The starting design was a helical minibinder of 77 residues, set against a protein-tyrosine-phosphatase from Rhodobacterales. All structures and outcomes below came from a predictive model, and real binding may differ.

Target sequence: MTVIHAVPVGGGILAIAPLPGSDGDYAGDLEHIHGWAPAMVLSLTTLAEMVAVGAQDLGAHLHDKGTRWVHLPLEDFGAPDADFEERWPAVRDSAVRALMGGGRVLVHCRGGCGRSGMVALRLMIEAGEAPDEALARLRGVRPCAVETDGQMDWAMAARRGAAVFLRHAH

Starting binder sequence: GKPLRFTKQDKKDIEKAVAKGDEDAVERFIDLIARRAPPEDQEKRREEYRKAFKKIPSGEELAKIFVAILEILNKSQ

Folding the sequences together gives this model.
Amino acid sequence: MTVIHAVPVGGGILAIAPLPGSDGDYAGDLEHIHGWAPAMVLSLTTLAEMVAVGAQDLGAHLHDKGTRWVHLPLEDFGAPDADFEERWPAVRDSAVRALMGGGRVLVHCRGGCGRSGMVALRLMIEAGEAPDEALARLRGVRPCAVETDGQMDWAMAARRGAAVFLRHAH
Amino acid sequence: GKPLRFTKQDKKDIEKAVAKGDEDAVERFIDLIARRAPPEDQEKRREEYRKAFKKIPSGEELAKIFVAILEILNKSQ
Repeated sequence: MTVIHAVPVGGGILAIAPLPGSDGDYAGDLEHIHGWAPAMVLSLTTLAEMVAVGAQDLGAHLHDKGTRWVHLPLEDFGAPDADFEERWPAVRDSAVRALMGGGRVLVHCRGGCGRSGMVALRLMIEAGEAPDEALARLRGVRPCAVETDGQMDWAMAARRGAAVFLRHAH
Repeated sequence: GKPLRFTKQDKKDIEKAVAKGDEDAVERFIDLIARRAPPEDQEKRREEYRKAFKKIPSGEELAKIFVAILEILNKSQ
């Protein structure tokens, strides 16, 4: 059963984890996620990675239990490209809205370290946390969070509180 | 399920056929990877793969995905 590495963010709980099925037990990992009851799951794995472990239907299985699924794939060890950046504001706003409503948000990649750590760090900063404090908190629960300089650069480029200001402007 | 065995040439053959839109090659690939599941689950797996791959806009992109799947599965042996 995979471990969900969680931190309080914005009144809710943000977590990172490995791809369900990476330990050879997709069904057990899926049941663990259902029991954790996230409002939203953000999948950063490629379709190929998901097929390889039997996770190709993760989105449908989450929808069956009323969990919102967002697929925003990145190559392993990758940093966001233009397509990711174009979609990011909408995904970020949805995730931060869920957190501020007291909900749980799960972000996963293959290992639960690099890609998911990068996205989690970015969400924490955009939700209002100071960058260095956010990184320390995240690495306190998942020491491997954020694996490459490109990932760190992207997460740290976040404007602190960007998602909070967008909400208040409406 | 059964371990997959494939060569560098197998990857090239799959990439070429799928990129051209060879639907029989796509079905053969689906059958190949579905055999990793227990026999009683294989047809459900084939349907899941068909749905997932149908969303891919081009044969060229699908071929890249199939090669990536094989590379991942080969490393896990």

The binder sat over a short helical stretch of the target, from L47 to A52, and the loop that follows. From its fourth helix, I65 lay against target L47, I69 against A48 and V51, I72 against A48, E49 and A52, and L73 against A52. Binder F53, in the third helix, touched target L47 and V51, and binder I56, in a loop, also reached L47. Binder Y49 rested on target V51 and Q56.

The hydrogen bonds came from binder R36, in the second helix, to the backbone of target V51 and A52, and from binder E48, in the third, to target Q56. E48 also lay against the like-charged target D57. Each variant was compared with the parent sequence, meaning the best design up to that point.

## Variant 1: I65->Q

With I65->Q, the modelled interface deteriorated. In the fourth helix, I65 had made a hydrophobic contact with target L47. Glutamine gave this up for a hydrogen bond to the backbone of target A48, and binder R36 lost its bond to the backbone of target V51. The new polar contact probably did not make up for the lost cover on the leucine.

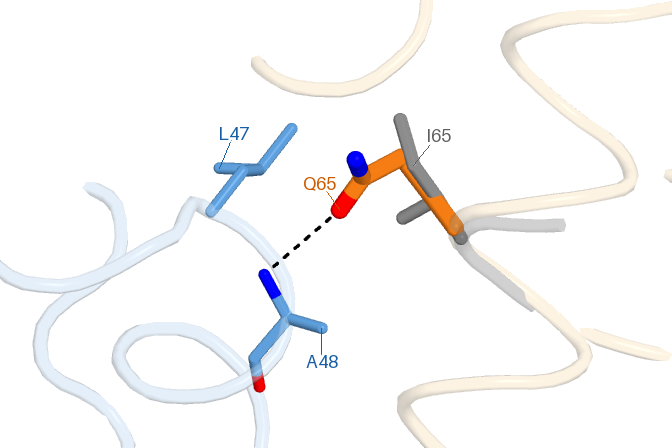
I65->Q beside target L47 and A48, with the old side chain in gray, the new one in orange and the target's residues in blue. Each close-up shows one of several predicted models, with close polar atoms joined by dashes; the text follows the consensus of the predictions, so the two can differ.

## Variant 2: I65->E

I65->E scored far below the parent sequence. The binder could no longer be placed reliably, leaving no new contacts to inspect. Glutamate resembles glutamine in size but carries a charge, which is costly to shield from water. That may be why it fared even worse next to target L47.

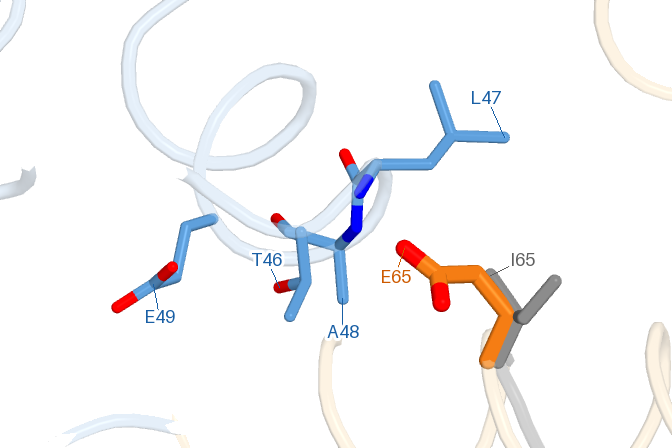
I65->E laid onto the parent's pose, with target T46, L47, A48 and E49.

## Variant 3: I72->M

The replacement I72->M brought a large predicted loss. In the parent, this fourth-helix isoleucine spanned target A48, E49 and A52, whereas the variant had no dependable binding mode. Methionine is also hydrophobic, but it is longer, unbranched and more flexible, so shape seemed to matter here as well as greasiness.

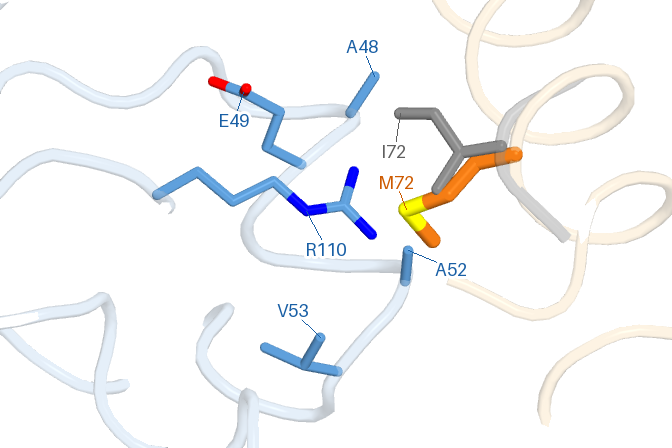
I72->M superimposed on the parent's pose, near target A48, E49, A52, V53 and R110.

## Variant 4: R36->K + E48->K + I69->V

Predicted affinity was much lower with R36->K + E48->K + I69->V, and the docking became uncertain. Lysine lacks the broad guanidinium group with which arginine can bridge backbone carbonyls, such as those of target V51 and A52. The charge reversal at binder position 48 might have suited target D57, but it removed the glutamate bonded to Q56. Valine offered less bulk over target A48 and V51. Any of these could have been responsible.

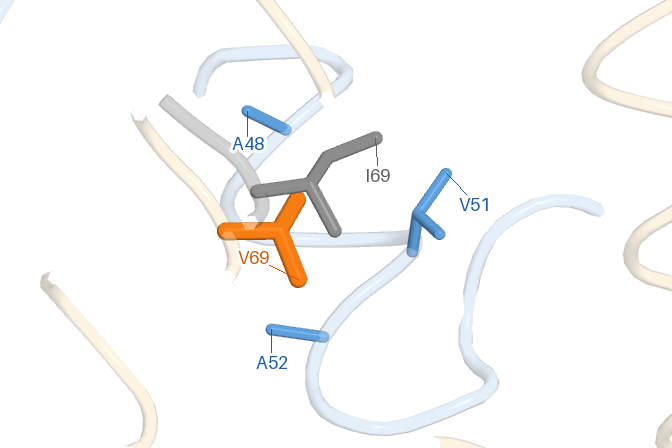
I69->V with target A48, V51 and A52.

## Variant 5: R45->H + I56->V + I72->M

R45->H + I56->V + I72->M was predicted to impair binding severely, and no trustworthy complex emerged. Binder R45, in the third helix, had only grazed target G54 and Q56, while binder I56 had helped cover L47. Since I72->M had caused a large loss by itself, this variant said little about the other replacements.

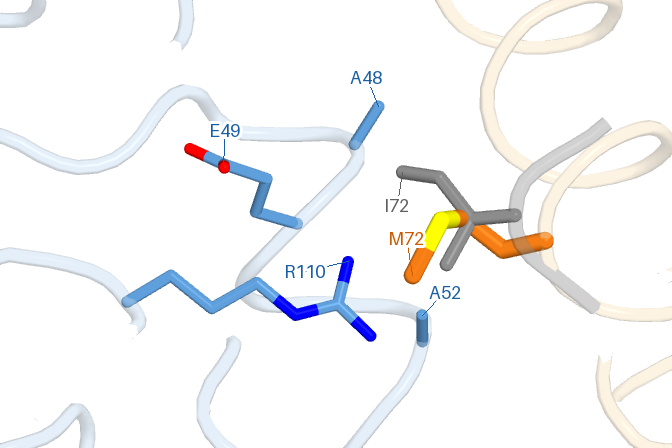
I72->M placed on the parent's pose, alongside target A48, E49, A52 and R110.

## Variant 6: R36->W

The modelled interface deteriorated sharply with R36->W. Arginine had reached from the second helix to the backbone of target V51 and A52, and without it the binder's position was unresolved. Carbonyls near the end of a helix are good partners for a flexible, positively charged donor. A rigid indole ring probably could not reproduce that arrangement.

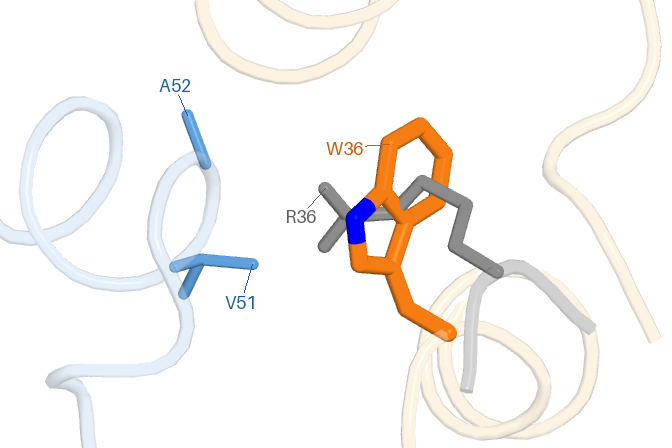
R36->W next to target V51 and A52.

## Variant 7: Y49->F + F53->L + I69->Q

Together, Y49->F + F53->L + I69->Q scored well below the parent sequence, with no clear placement on the target. All the original side chains had touched target V51. The replacements removed a hydroxyl near target Q56, took an aromatic ring off L47 and put a long polar side chain over A48. The fit around V51 may have been disrupted, though the blame could not be assigned.

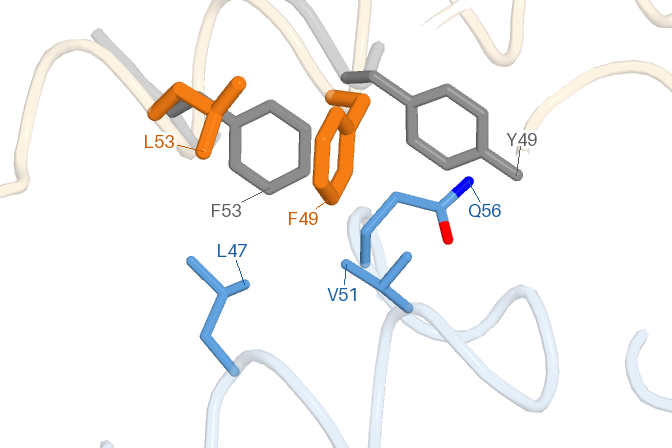
Y49->F and F53->L overlaid on the parent's pose, with target L47, V51 and Q56.

## Variant 8: I33->L + R45->K + Y49->K

For I33->L + R45->K + Y49->K, the result was a large predicted loss, and the complex was too uncertain to interpret. Binder I33, in the second helix, had only brushed target V51, and R45 was similarly peripheral. Trading the Y49 ring, which lay on target V51 and Q56, for a flexible charged chain was the most drastic change. It was a plausible cause, but was not tested alone.

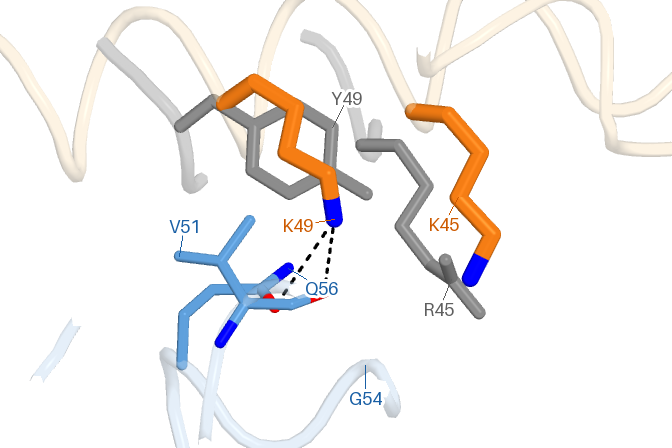
Y49->K and R45->K near target V51, G54 and Q56.

## Variant 9: L73->I

L73->I was predicted to improve binding. Both side chains rested on target A52 from the fourth helix, and binder R36 actually lost its bond to the backbone of target V51, so the contacts did not explain the gain. Isoleucine branches closer to the backbone and may have fitted the small alanine more snugly. This variant became the parent sequence.

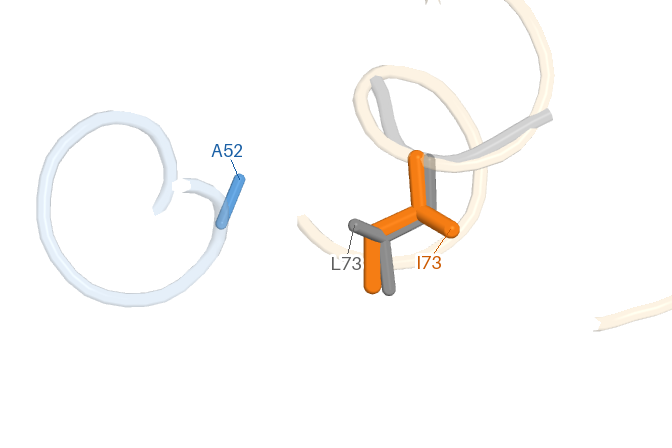
L73->I against target A52.

## Variant 10: R45->Q

Predicted affinity was far lower with R45->Q than for the new parent, and the binder found no convincing position. Arginine had made only glancing contact with target G54 and Q56, which hardly accounted for so large an effect. One possibility was that its positive charge had helped offset the neighboring acids, binder E48 and target D57.

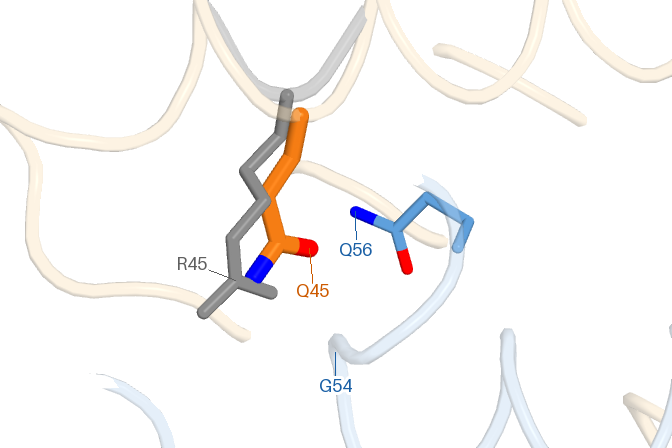
R45->Q mapped onto the parent's pose, beside target G54 and Q56.

## Variant 11: R36->I + F53->I + I73->K

Combining R36->I + F53->I + I73->K made the modelled interface deteriorate greatly, to the point that no arrangement was credible. An isoleucine side chain could not keep the hydrogen bond from R36 to the backbone of target A52. The variant also lost the aromatic ring over target L47 and V51 and brought a charge to the nonpolar contact with A52. Each was a possible liability, and their effects could not be separated.

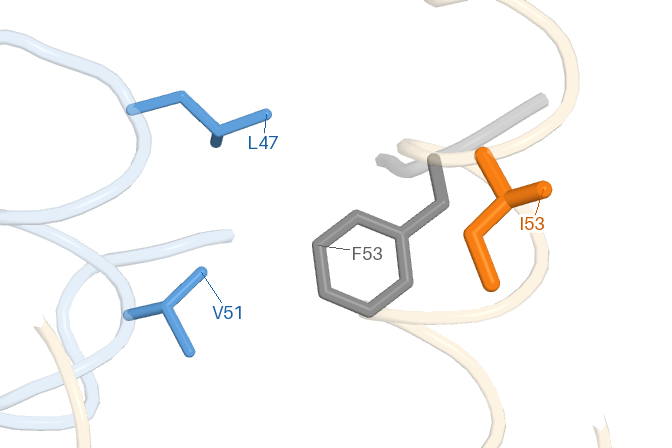
F53->I set onto the parent's pose, with target L47 and V51.

## Variant 12: I72->V

I72->V scored far below the parent sequence and left the binding mode undefined. Valine keeps the branching of isoleucine but is one carbon shorter, and it may have been too small to span target A48, E49 and A52. With the methionine result, this suggested a narrow tolerance for size and shape.

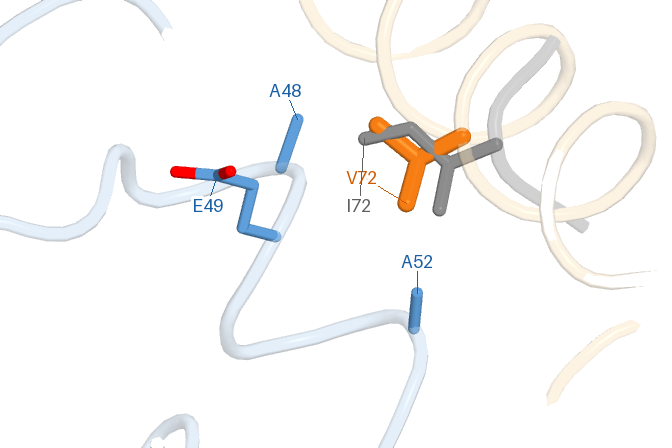
I72->V with target A48, E49 and A52.

## Variant 13: R45->Q + E48->S + I69->T

The combination R45->Q + E48->S + I69->T gave a predicted gain. Binder Q45 now hydrogen-bonded to target Q56. Binder S48 bonded to both Q56 and D57, replacing an acid that had crowded D57 with a small neutral donor. T69, branched like isoleucine, kept the contacts with target A48 and V51. Elsewhere, binder R36 regained the backbone of target V51, binder A52 met target Q56 and binder I65 reached target A48, although binder K51 lost a salt bridge with target D57.

R45->Q had been very unfavorable alone, so its effect depended on its companions. Perhaps the arginine's charge was dispensable once binder E48 was gone, but no single replacement could be credited. All three were carried into the parent sequence.

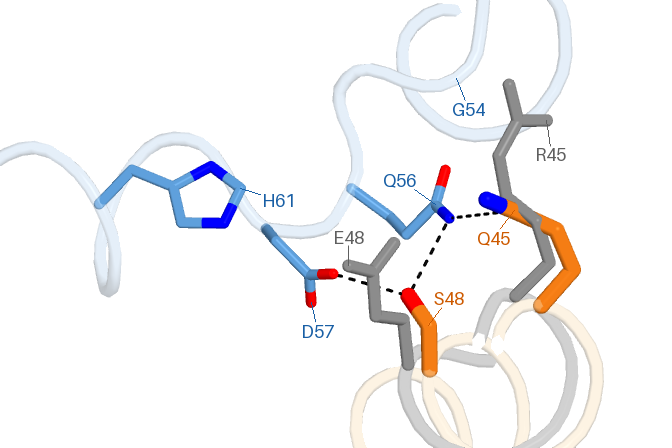
E48->S and R45->Q among target G54, Q56, D57 and H61.

## Variant 14: I72->V

On this updated parent, I72->V was predicted to impair binding greatly. This time the contacts could be read: valine still touched target E49 and A52 but no longer A48. Binder F53 and I56 both came off target L47, and R36 lost its bond to the backbone of target V51.

In exchange, binder Q45 and Y49 bonded to the backbone of target G54 and V51, respectively, and T69 touched target A52. The shorter side chain appeared to let the binder shift, and the new hydrogen bonds did not compensate for the lost hydrophobic packing.

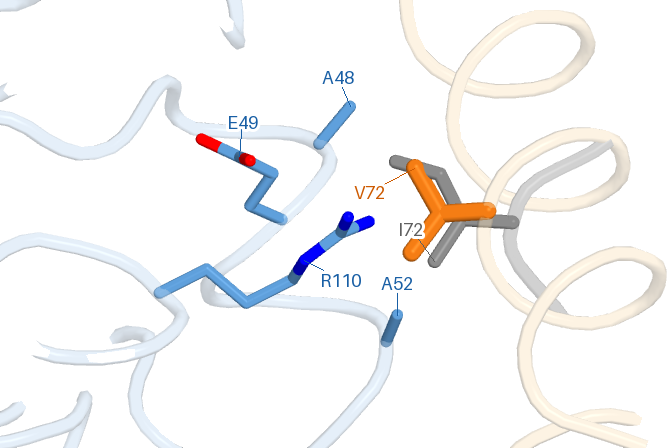
I72->V near target A48, E49, A52 and R110.

## Variant 15: A68->E

With A68->E, the modelled interface improved. The fourth-helix alanine had scarcely reached target A48, whereas glutamate lay against it. The methylene groups of the longer side chain probably supplied useful packing, enough to outweigh bringing a negative charge near target E75. E68 was kept in the parent sequence.

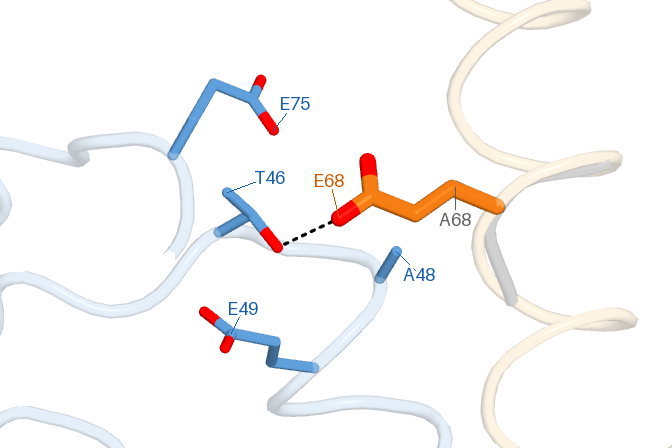
A68->E with target T46, A48, E49 and E75.

## Variant 16: D41->E + I73->L + Q77->N

D41->E + I73->L + Q77->N scored below the parent sequence. Binder positions 41, in the third helix, and 77, at the chain's end, made no lasting contact with the target before or after. Leucine still lay on target A52, but binder T69 lost target V51, and binder E68 moved against target T46 and near the like-charged E49. The loss agreed with the earlier preference for isoleucine at position 73, although the other replacements may have contributed. The parent was retained.

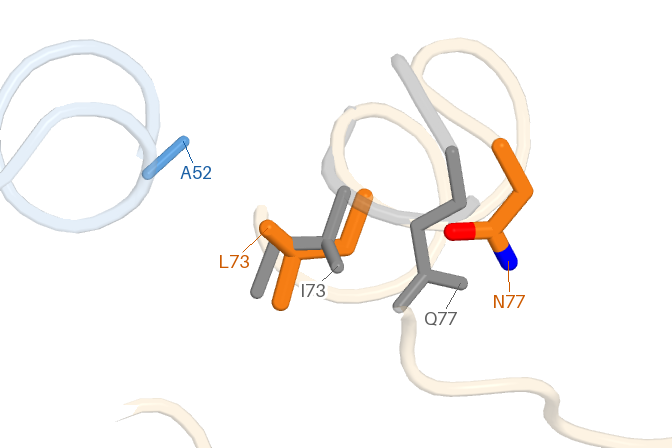
I73->L and Q77->N, with target A52.

## The resulting design and its site

The best design overall was variant 15, carrying R45->Q + E48->S + A68->E + I69->T + L73->I. It scored far above the starting design, and its interface was predicted with confidence.

Final binder sequence: GKPLRFTKQDKKDIEKAVAKGDEDAVERFIDLIARRAPPEDQEKQRESYRKAFKKIPSGEELAKIFVETLEIINKSQ

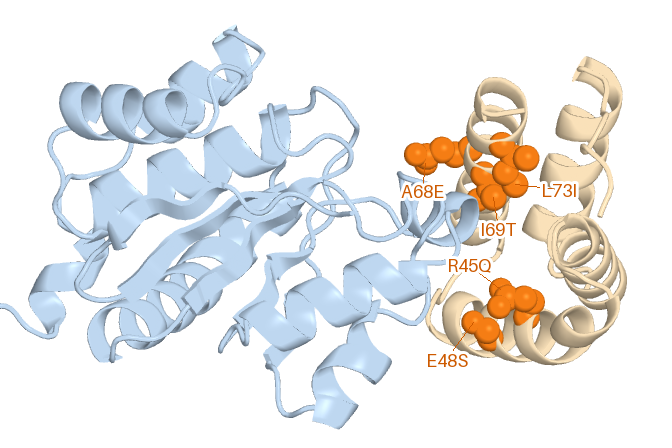
The whole final complex, with the target in pale blue, the binder in pale orange and the side chains that differ from the start as orange spheres.

The predictions favored close, largely nonpolar packing over target L47, A48, V51 and A52. On the binder, that meant isoleucine at 72, where methionine and valine both brought large losses, and isoleucine at 65 rather than a polar or acidic side chain. Isoleucine was preferred to leucine at 73. Binder Y49, F53 and I56 completed the cover, but were changed only in combinations, so their individual requirements remained uncertain. Threonine was accommodated at 69, and glutamate did better than alanine at 68.

Around that patch, the predictions favored arginine at binder position 36, facing the backbone of target V51 and A52, and neutral hydrogen-bonding side chains at 45 and 48, facing target Q56 and D57. That glutamine and serine were favorable as a set with T69. The changes to avoid were a bulky aromatic at 36, glutamine at 45 on its own, and any trade of packing on target L47 for extra hydrogen bonds.